Refining an antibody Fv against a phage tail assembly protein

The target was a phage tail assembly protein from Pseudomonadota, or possibly one domain of it. Its modelled binding site had two main parts: strands with a connecting loop, and a helix running into the glycine-rich C-terminal tail.

Target sequence: MSTVPLSKPITAHGEETAELNFREPTTEDVMQIGVPQLLIPSADGESVGVEVRTKVVGQYIARLAAIPMSSVKQLSIKDFNACTGVVMGFFNGGAE

Starting Fv sequence: VH: EVQLVESGGGLVQPGGSLRLSCAASGYTLSDYSIHWVRQAPGKGLEWIGGIWFEEGFKIFSPKFKGRFTISADTSKNTAYLQMNSLRAEDTAVYYCARGVGFLLLDYWGQGTLVTVSS VL: DIQMTQSPSSLSASVGDRVTITCRASSSIGSWLFHWYQQKPGKAPKLLIYSASFLYSGVPSRFSGSRSGTDFTLTISSLQPEDFATYYCQQFSKRITFGQGTKVEIK

Predicted structure:
């Protein structure tokens, strides 16, 4: 369980919410939502980029913090980026 | 039980070539990326390049592109580093490592020493 | 390319001390692209912390990682004799690069 304190509170389930608590994703979550990234090799073969799939990250925030997507949309960009870090961190799998 | 074992290091003259092997056991090689990292004596770690099997691409640091090539034989569960046009500054311990997620390298071999000297 | 500058290059500390090692990135990177490794003399590196702050399996809880802006910090809360090692940070923005290493020696 990872916690993200919010710099700007949101409304979730009819209540003011100042932090989000993230459970770890399950295999079922991944099968339903997909992975939040794409690996994009450069044409010259010298780099590989990680494209963050922001809509997928939003779906994981809603699922893992147990809030509606309407609440996710209330997040400030700063708070959304903090949540992105937590979500993306779960997808360094095999690190157990 | 996951293990990576490098082999094929040794003494080679400048301008020479050498092929290193990385034998994987305890898992299927093609399920994860494989990376080569070297360490010159008394120096830090230097990434050479990697191969991603499922995605089907290879990436090399610009320093090594054109001289070094990564390949694999999945039937032998083994990856290879082909090194050409070797120079004295290529003297190092060469590691292979398994890549996961955003390239955290979770398992490393013990390394094989390559010495380039006349 | 993103440059990783580790500090200090080396340090000496006593058993039980709190030790802090910093890597500074030349520009902003996501925490999920940043990892710490431990290397003992004559051995291969071992993964210590991934995604800036997650402990790898089997790593003692005295190790922790954090990020503030472009500064990534590895902390050993109470140094033990087995923590003699060189510590490397790693980033993966477009390709892997490592910091130059921090050697931790016991007084």
């Amino acid at each position: 369980m990872s916690t993200v304190p919010l710099s700007k509170p949101i409304t979730a389930h009819g209540e003011e919410t100042a932090e989000l608590n993230f459970r770890e994703p399950t295999t079922e979550d991944v099968m339903q939502i997909g992975v939040p990234q794409l690996l994009i090799p450069s044409a010259d073969g010298e780099s590989v980029g990680v494209e963050v799939r922001t809509k997928v990250v939003g779906q994981y925030i809603a699922r893992l913090a147990a809030i509606p997507m309407s609440s996710v949309k209330q997040l400030s960009i700063k708070d959304f980026n903090a949540c992105t870090g937590v979500v993306m961190g779960f997808f360094n799998g095999g690190a157990e | 039980e996951v293990q990576l074992v490098e082999s094929g290091g040794g003494l080679v003259q400048p301008g020479g070539s050498l092929r290193l092997s990385c034998a994987a056991s305890g898992y299927t090689l093609s399920d994860y990326s494989i990376h080569w990292v070297r360490q010159a004596p008394g120096k830090g770690l230097e990434w050479i390049g990697g191969i991603w099997f499922e995605e089907g691409f290879k990436i090399f640091s610009p320093k090594f592109k054109g001289r070094f090539t990564i390949s694999a034989d999945t039937s032998k569960n083994t990856a290879y580093l082909q090194m050409n046009s070797l120079r004295a500054e290529d003297t190092a311990v060469y590691y292979c490592a398994r890549g996961v997620g955003f390239l955290l390298l979770d398992y490393w071999g013990q390394g094989t020493l390559v010495t380039v000297s006349s | 390319d993103i440059q990783m500058t580790q500090s200090p290059s080396s340090l000496s500390a006593s058993v039980g001390d709190r030790v802090t090692i910093t890597c500074r990135a030349s520009s902003s990177i996501g925490s999920w692209l940043f990892h710490w490794y431990q290397q003992k003399p004559g051995k291969a590196p071992k993964l210590l912390i991934y995604s800036a702050s997650f402990l790898y399996s089997g790593v003692p809880s005295r190790f922790s990682g954090s990020r503030s802006g472009t500064d990534f910090t590895l902390t050993i809360s109470s140094l033990q004799p087995e923590d003699f090692a060189t510590y490397y940070c790693q980033q993966f923005s477009k390709r892997i690069t490592f910091g130059q290493g921090t050697k931790v020696e016991i007084k």

All structures and outcomes here were computed, and none was measured in a laboratory. Antibody residues carry the label HC (heavy chain) or LC (light chain), and unlabelled residues belong to the target. Numbering runs sequentially along each chain. Each mutant was built on, and compared with, the parent sequence, meaning the best design up to that point.

The first mutant, HC I59V + LC W32N + LC S57Y, was predicted to bind far worse. In the parent sequence, HC Ile59 in CDR-H2 rested against Pro41 and the stretch from Gly45 to Val48. LC Trp32 in CDR-L1 covered Val52 and the helix residues Thr84, Gly85 and Met88, while LC Ser57 only grazed Glu96. The mutant could not be placed reliably on the target. Shrinking two hydrophobic side chains plausibly cost buried surface, though their effects could not be separated.

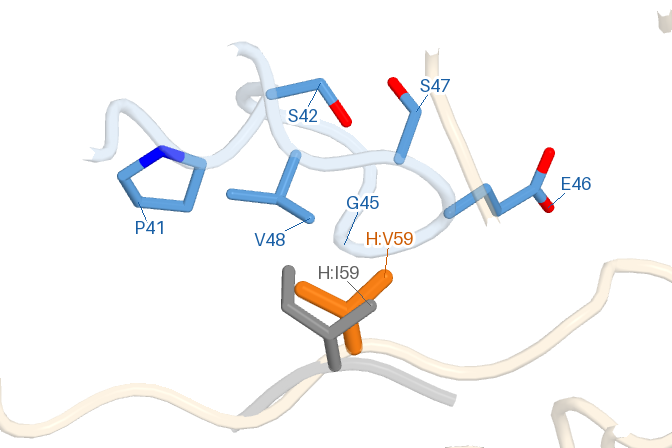
HC I59V is shown with the old side chain in gray, the new one in orange and target residues, including Pro41, Glu46 and Val48, in blue. Dashes in these pictures mark polar contacts in a single prediction; the description keeps to bonds found in a majority of the models.

On its own, HC I59Y was predicted to diminish binding sharply. No dependable complex emerged, so the tyrosine's contacts were unknown. Its large ring may not have fitted where the compact isoleucine met the target loop.

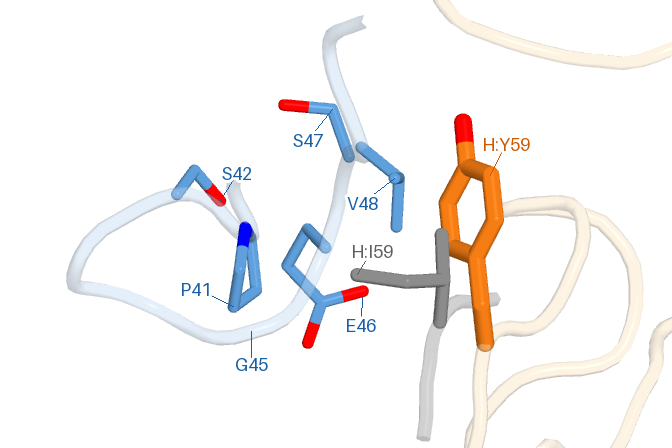
HC I59Y is shown beside target Pro41, Ser42 and Gly45 to Val48.

HC V100R + LC K94Q was predicted to boost binding and became the parent sequence. In CDR-H3, HC Val100 had only brushed Asn92, whereas the longer arginine also reached lightly to Gly93 and Gly94. Glycines leave their backbone exposed, which may suit arginine's hydrogen-bond donors. In CDR-L3, LC Gln94 gave up the lysine's contact with Ser47 but kept the main-chain hydrogen bond to Val48. Either mutation could have supplied the gain.

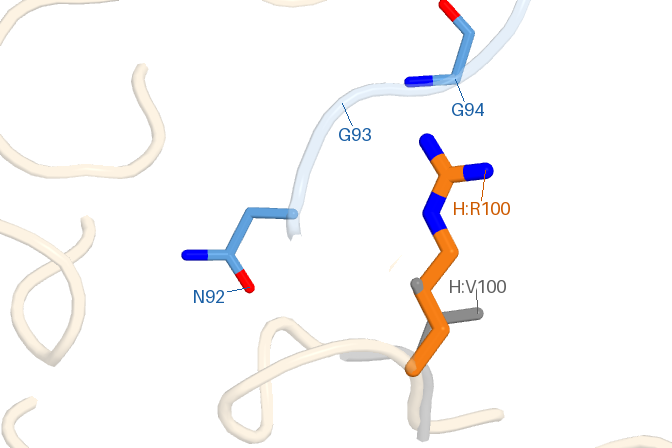
HC V100R is shown with target Asn92, Gly93 and Gly94.

The mutant LC Y50F + LC S57E + LC S93V was predicted to bind worse. Without its hydroxyl, framework residue LC Phe50 still met Asn92 but no longer Gly93. LC Val93 lost the serine's faint contacts with Val48 and Gly49, and LC position 57 had no lasting contact before or after. LC Gln94 picked up Ser47, but the small losses apparently outweighed this.

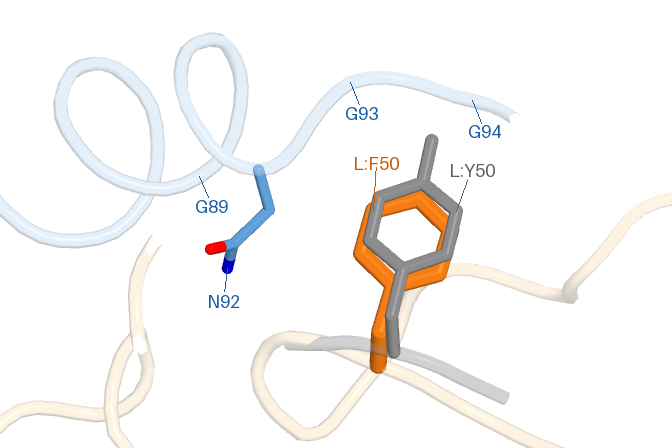
LC Y50F appears next to target Gly89 and Asn92 to Gly94.

LC S31N was predicted to leave binding about unchanged and was not kept. This CDR-L1 serine had only skimmed Gly85, and the asparagine made no persistent contact, as might be expected of a modest polar exchange at the rim.

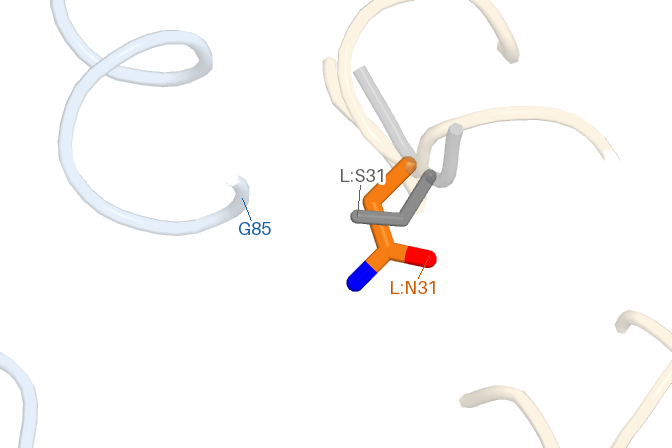
LC S31N is shown with target Gly85.

With HC W52V + HC I59N + LC S93T, the Fv was predicted to bind much worse. HC Trp52 and HC Ile59 had both leaned on Val48, which LC Ser93 touched only lightly. The mutant had no credible bound arrangement, probably because a smaller residue and a polar one together stripped CDR-H2 of hydrophobic surface.

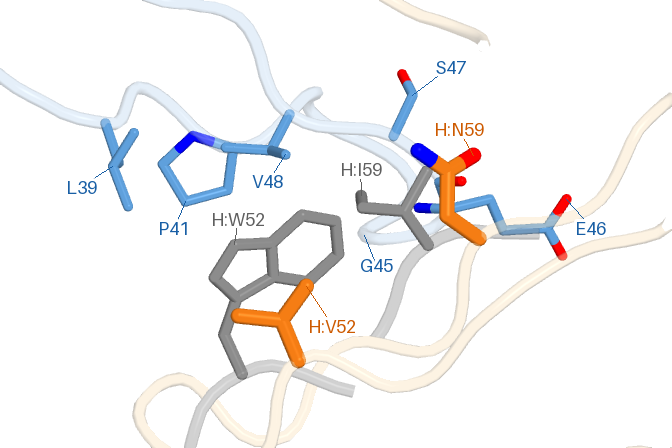
HC W52V and HC I59N are drawn with target Leu39, Pro41 and Gly45 to Val48.

The single mutation LC R95L was predicted to diminish binding greatly. From CDR-L3, the arginine had lain against Glu46 and hydrogen-bonded to its backbone. Leucine, whose side chain cannot donate such a bond, touched Ser47 instead. Removing a positive charge beside this acidic loop may have added to the cost.

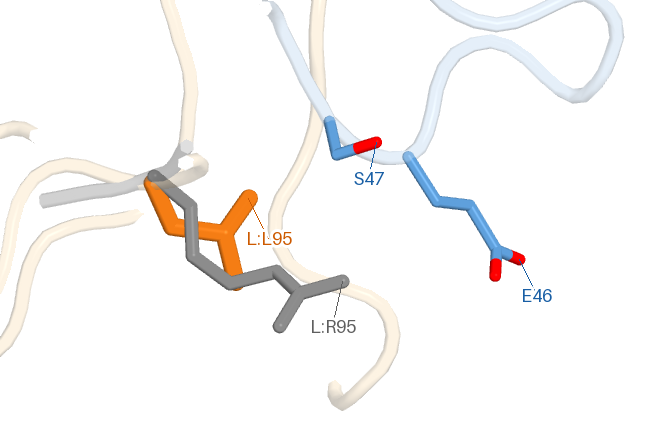
LC R95L is shown beside target Glu46 and Ser47.

HC L104T was predicted to boost binding and was carried forward. This CDR-H3 leucine had simply rested on Asn92, whereas threonine kept the contact and added a hydrogen bond to that residue's backbone. Elsewhere, HC Arg100 settled against Gly93, LC Ser51 bonded to the Gly89 backbone and LC Phe54 met Val86. A smaller, polar side chain seemed to let the helix end sit more snugly.

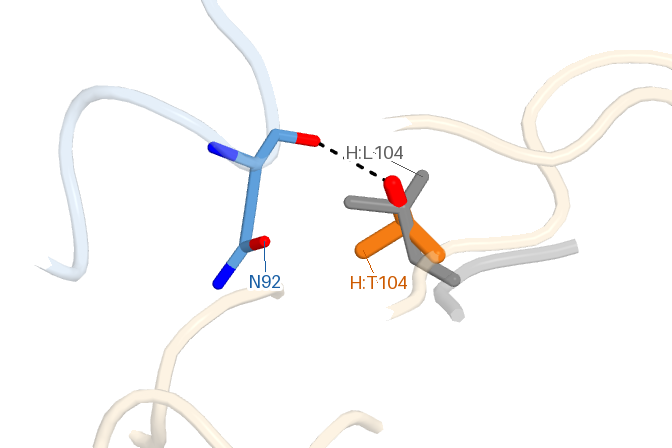
HC L104T is shown with target Asn92.

Next, HC Y32T + LC F54W was predicted to bind far worse. In CDR-H1, HC Thr32 lost the tyrosine's glancing contact with Glu96. In CDR-L2, LC Trp54 kept Phe90 but traded Val86 for Gly89. HC Arg100 lost its contact and hydrogen bond with Gly93, and HC Glu55 left Leu39, although HC Trp52 gained Leu39 and LC Arg95 formed a salt bridge with Glu46. The larger ring may have displaced the helix, but it was not tested alone.

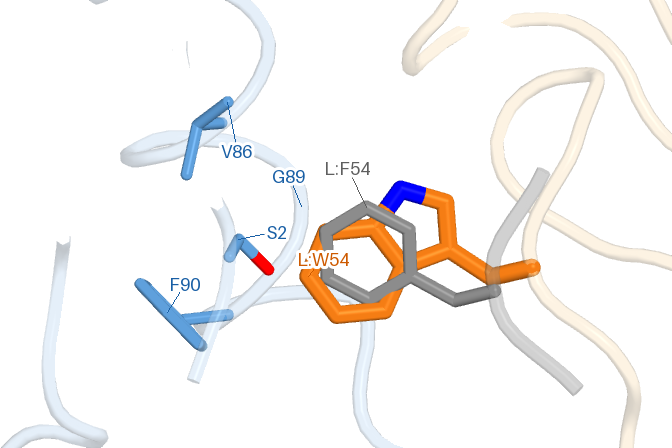
LC F54W appears with target Ser2, Val86, Gly89 and Phe90.

Combining HC I59H + LC H35Q was predicted to diminish binding severely. HC His59 hydrogen-bonded to the backbone of Gly45, Glu46 and Ser47, and LC Gln35 in CDR-L1 bonded to Asn92, which the original histidine had merely touched. However, HC position 59 lost Pro41, HC Trp52 lost Val48, HC Lys65 no longer lay against Glu46 and HC Phe60 lost its main-chain bond to Gly45. The new hydrogen bonds apparently could not repay a disturbed fit around the loop.

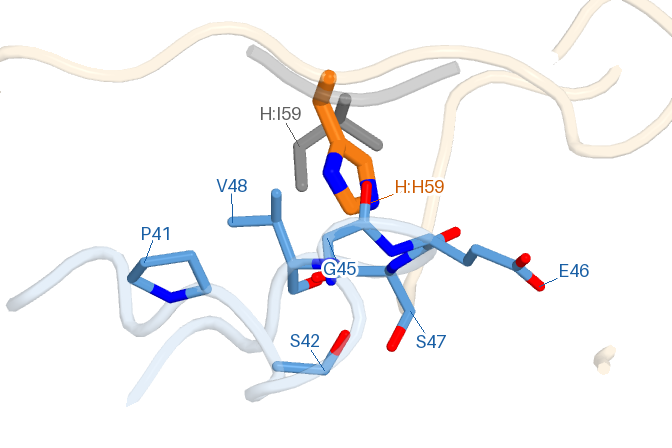
HC I59H is drawn beside target Pro41, Ser42 and Gly45 to Val48.

HC F57V + HC R100D + LC F54G was predicted to bind much worse. HC Phe57 in CDR-H2 had covered Leu39, Pro41 and Val48, HC Arg100 had bonded to the backbone of Gly93 and Gly94, and LC Phe54 had lain on Val86 and Phe90. No reliable complex was obtained. Removing two rings and reversing a charge probably undermined both parts of the site at once.

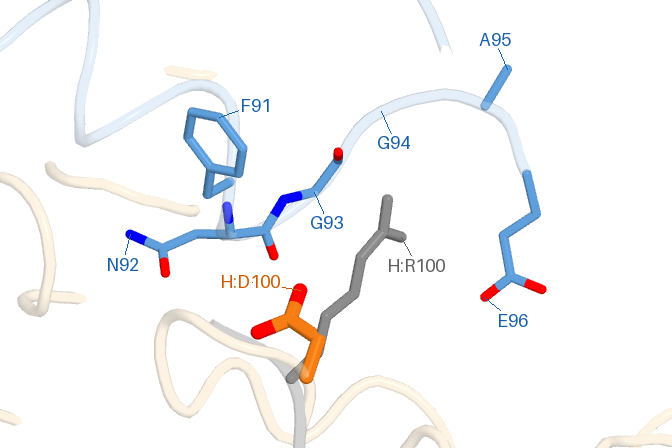
HC R100D, laid onto the earlier design's pose, is shown with target Phe91 to Glu96.

The mutations HC F102L + LC Y50F + LC R95N were together predicted to diminish binding. In CDR-H3, HC Leu102 retained Gln37, Val50 and the main-chain bond to Asn92, but lacked the ring's packing against Met88, Phe91 and Asn92. LC Phe50 lost the tyrosine's bond to the Gly94 backbone, and LC Asn95 lost the arginine's bond to the Glu46 backbone. HC Arg100 also stopped bonding to Gly93. Any of these losses could have contributed.

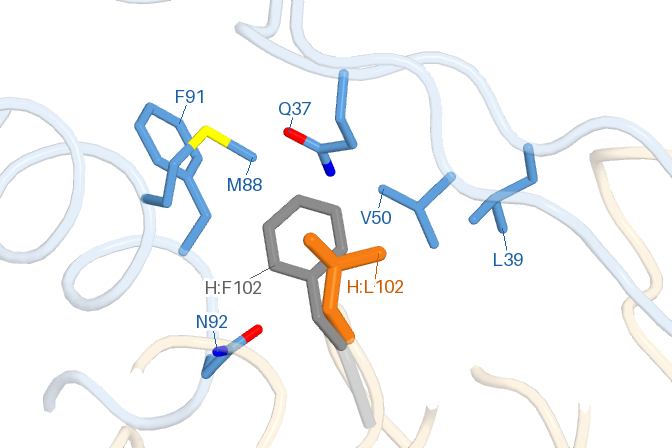
HC F102L is shown among target Gln37, Val50, Met88, Phe91 and Asn92.

The mutant HC F102T + LC Y56R + LC I96P was predicted to bind better, and all three mutations entered the parent sequence. HC Thr102 gave up the same packing as leucine had and kept the same contacts, but added a side-chain hydrogen bond to Asn92. LC Leu33 gained Val50, and HC Trp52 replaced HC Glu55 against Leu39. LC positions 56 (CDR-L2) and 96 (CDR-L3) had no stable target contact before or after. The new bond was a plausible cause, though indirect effects, such as proline shaping CDR-L3, remained possible.

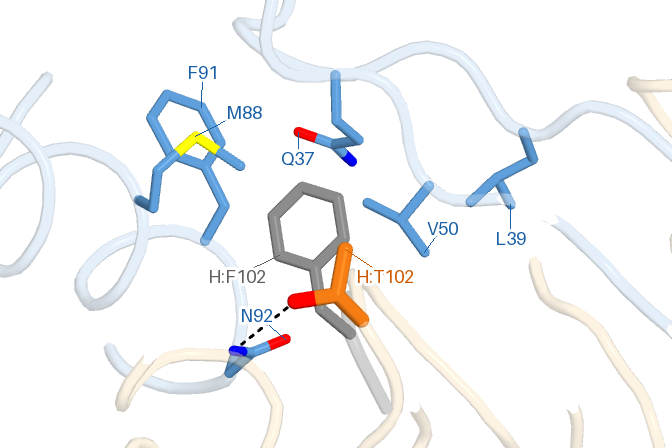
HC F102T is shown among target Gln37, Val50, Met88, Phe91 and Asn92.

LC S31Y + LC Y50H + LC R95F was predicted to diminish binding greatly. LC Tyr31 lay on Gly85 and bonded to the backbone of Asn81 and Ala82, well beyond the serine's reach. Yet LC His50, while gaining Gly89, lost the bond to Gly94, and LC Phe95 lost the bond to Glu46. LC His35 also left Asn92, and LC Ser51 left Gly89. Gains at the rim seemed a poor exchange for established contacts.

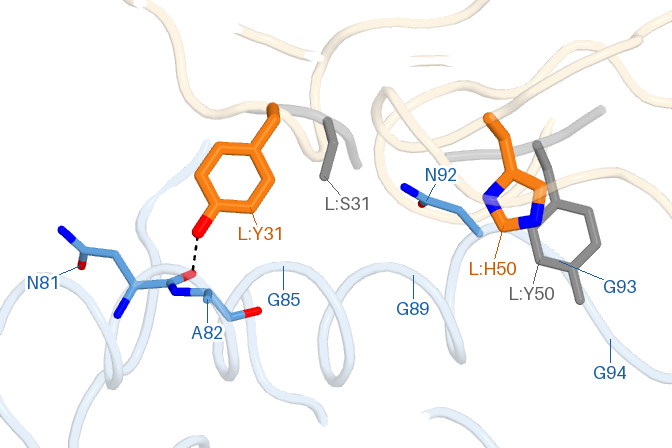
LC S31Y and LC Y50H appear with target Asn81, Ala82, Gly85, Gly89 and Asn92 to Gly94.

With LC S31H alone, the Fv was predicted to bind worse. Histidine pressed on Gly85 more fully than serine had, but LC Ser51 lost its contact and bond with Gly89, and LC Phe54 lost Phe90. Since asparagine had been tolerated here, the bulk of a ring may have nudged the helix away from CDR-L2.

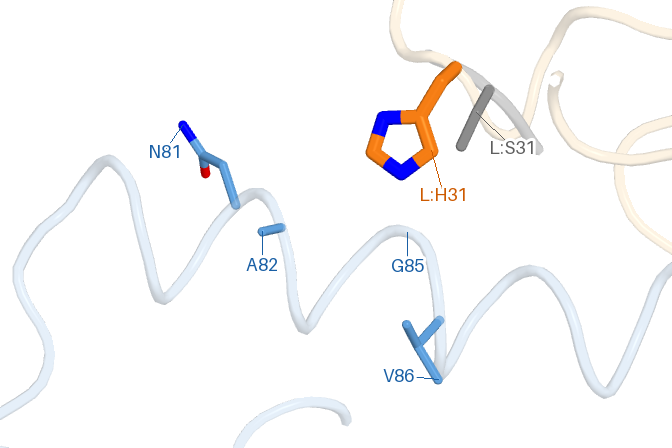
LC S31H is shown beside target Asn81, Ala82, Gly85 and Val86.

The best design overall carried HC V100R + HC F102T + HC L104T + LC Y56R + LC K94Q + LC I96P. It was predicted to bind far better than the starting Fv, with a confidently modelled interface.

Final Fv sequence: VH: EVQLVESGGGLVQPGGSLRLSCAASGYTLSDYSIHWVRQAPGKGLEWIGGIWFEEGFKIFSPKFKGRFTISADTSKNTAYLQMNSLRAEDTAVYYCARGRGTLTLDYWGQGTLVTVSS VL: DIQMTQSPSSLSASVGDRVTITCRASSSIGSWLFHWYQQKPGKAPKLLIYSASFLRSGVPSRFSGSRSGTDFTLTISSLQPEDFATYYCQQFSQRPTFGQGTKVEIK

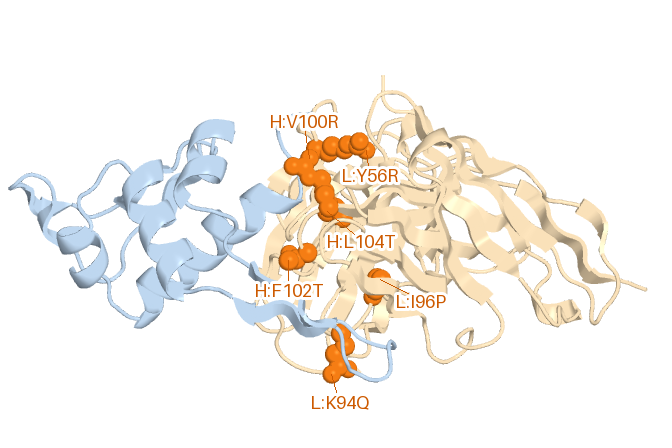
The whole final complex is shown with the target in pale blue, the Fv in pale orange and the side chains that differ from the start as orange spheres.

Against the strands and loop, the predictions favored hydrophobic cover, with aromatic HC Trp52, HC Phe57 and LC Phe92 around Val48 and a compact isoleucine at HC position 59. They also favored positive residues by Glu46, namely HC Lys65 and LC Arg95, alongside main-chain bonds from HC Phe60 and LC Gln94. Every mutant that replaced HC Ile59 or LC Arg95 was predicted to bind worse.

Along the helix, the favored design kept aromatic LC Trp32 and LC Phe54. Around Asn92 and the following glycines, the predictions preferred hydrogen-bonding side chains: small threonines at HC positions 102 and 104, together with HC Arg100, LC Tyr50 and LC Ser51, although only HC Thr104 was tested in isolation. They argued against rings at HC position 59 or LC position 31, and against adding hydrogen bonds at the expense of an existing fit.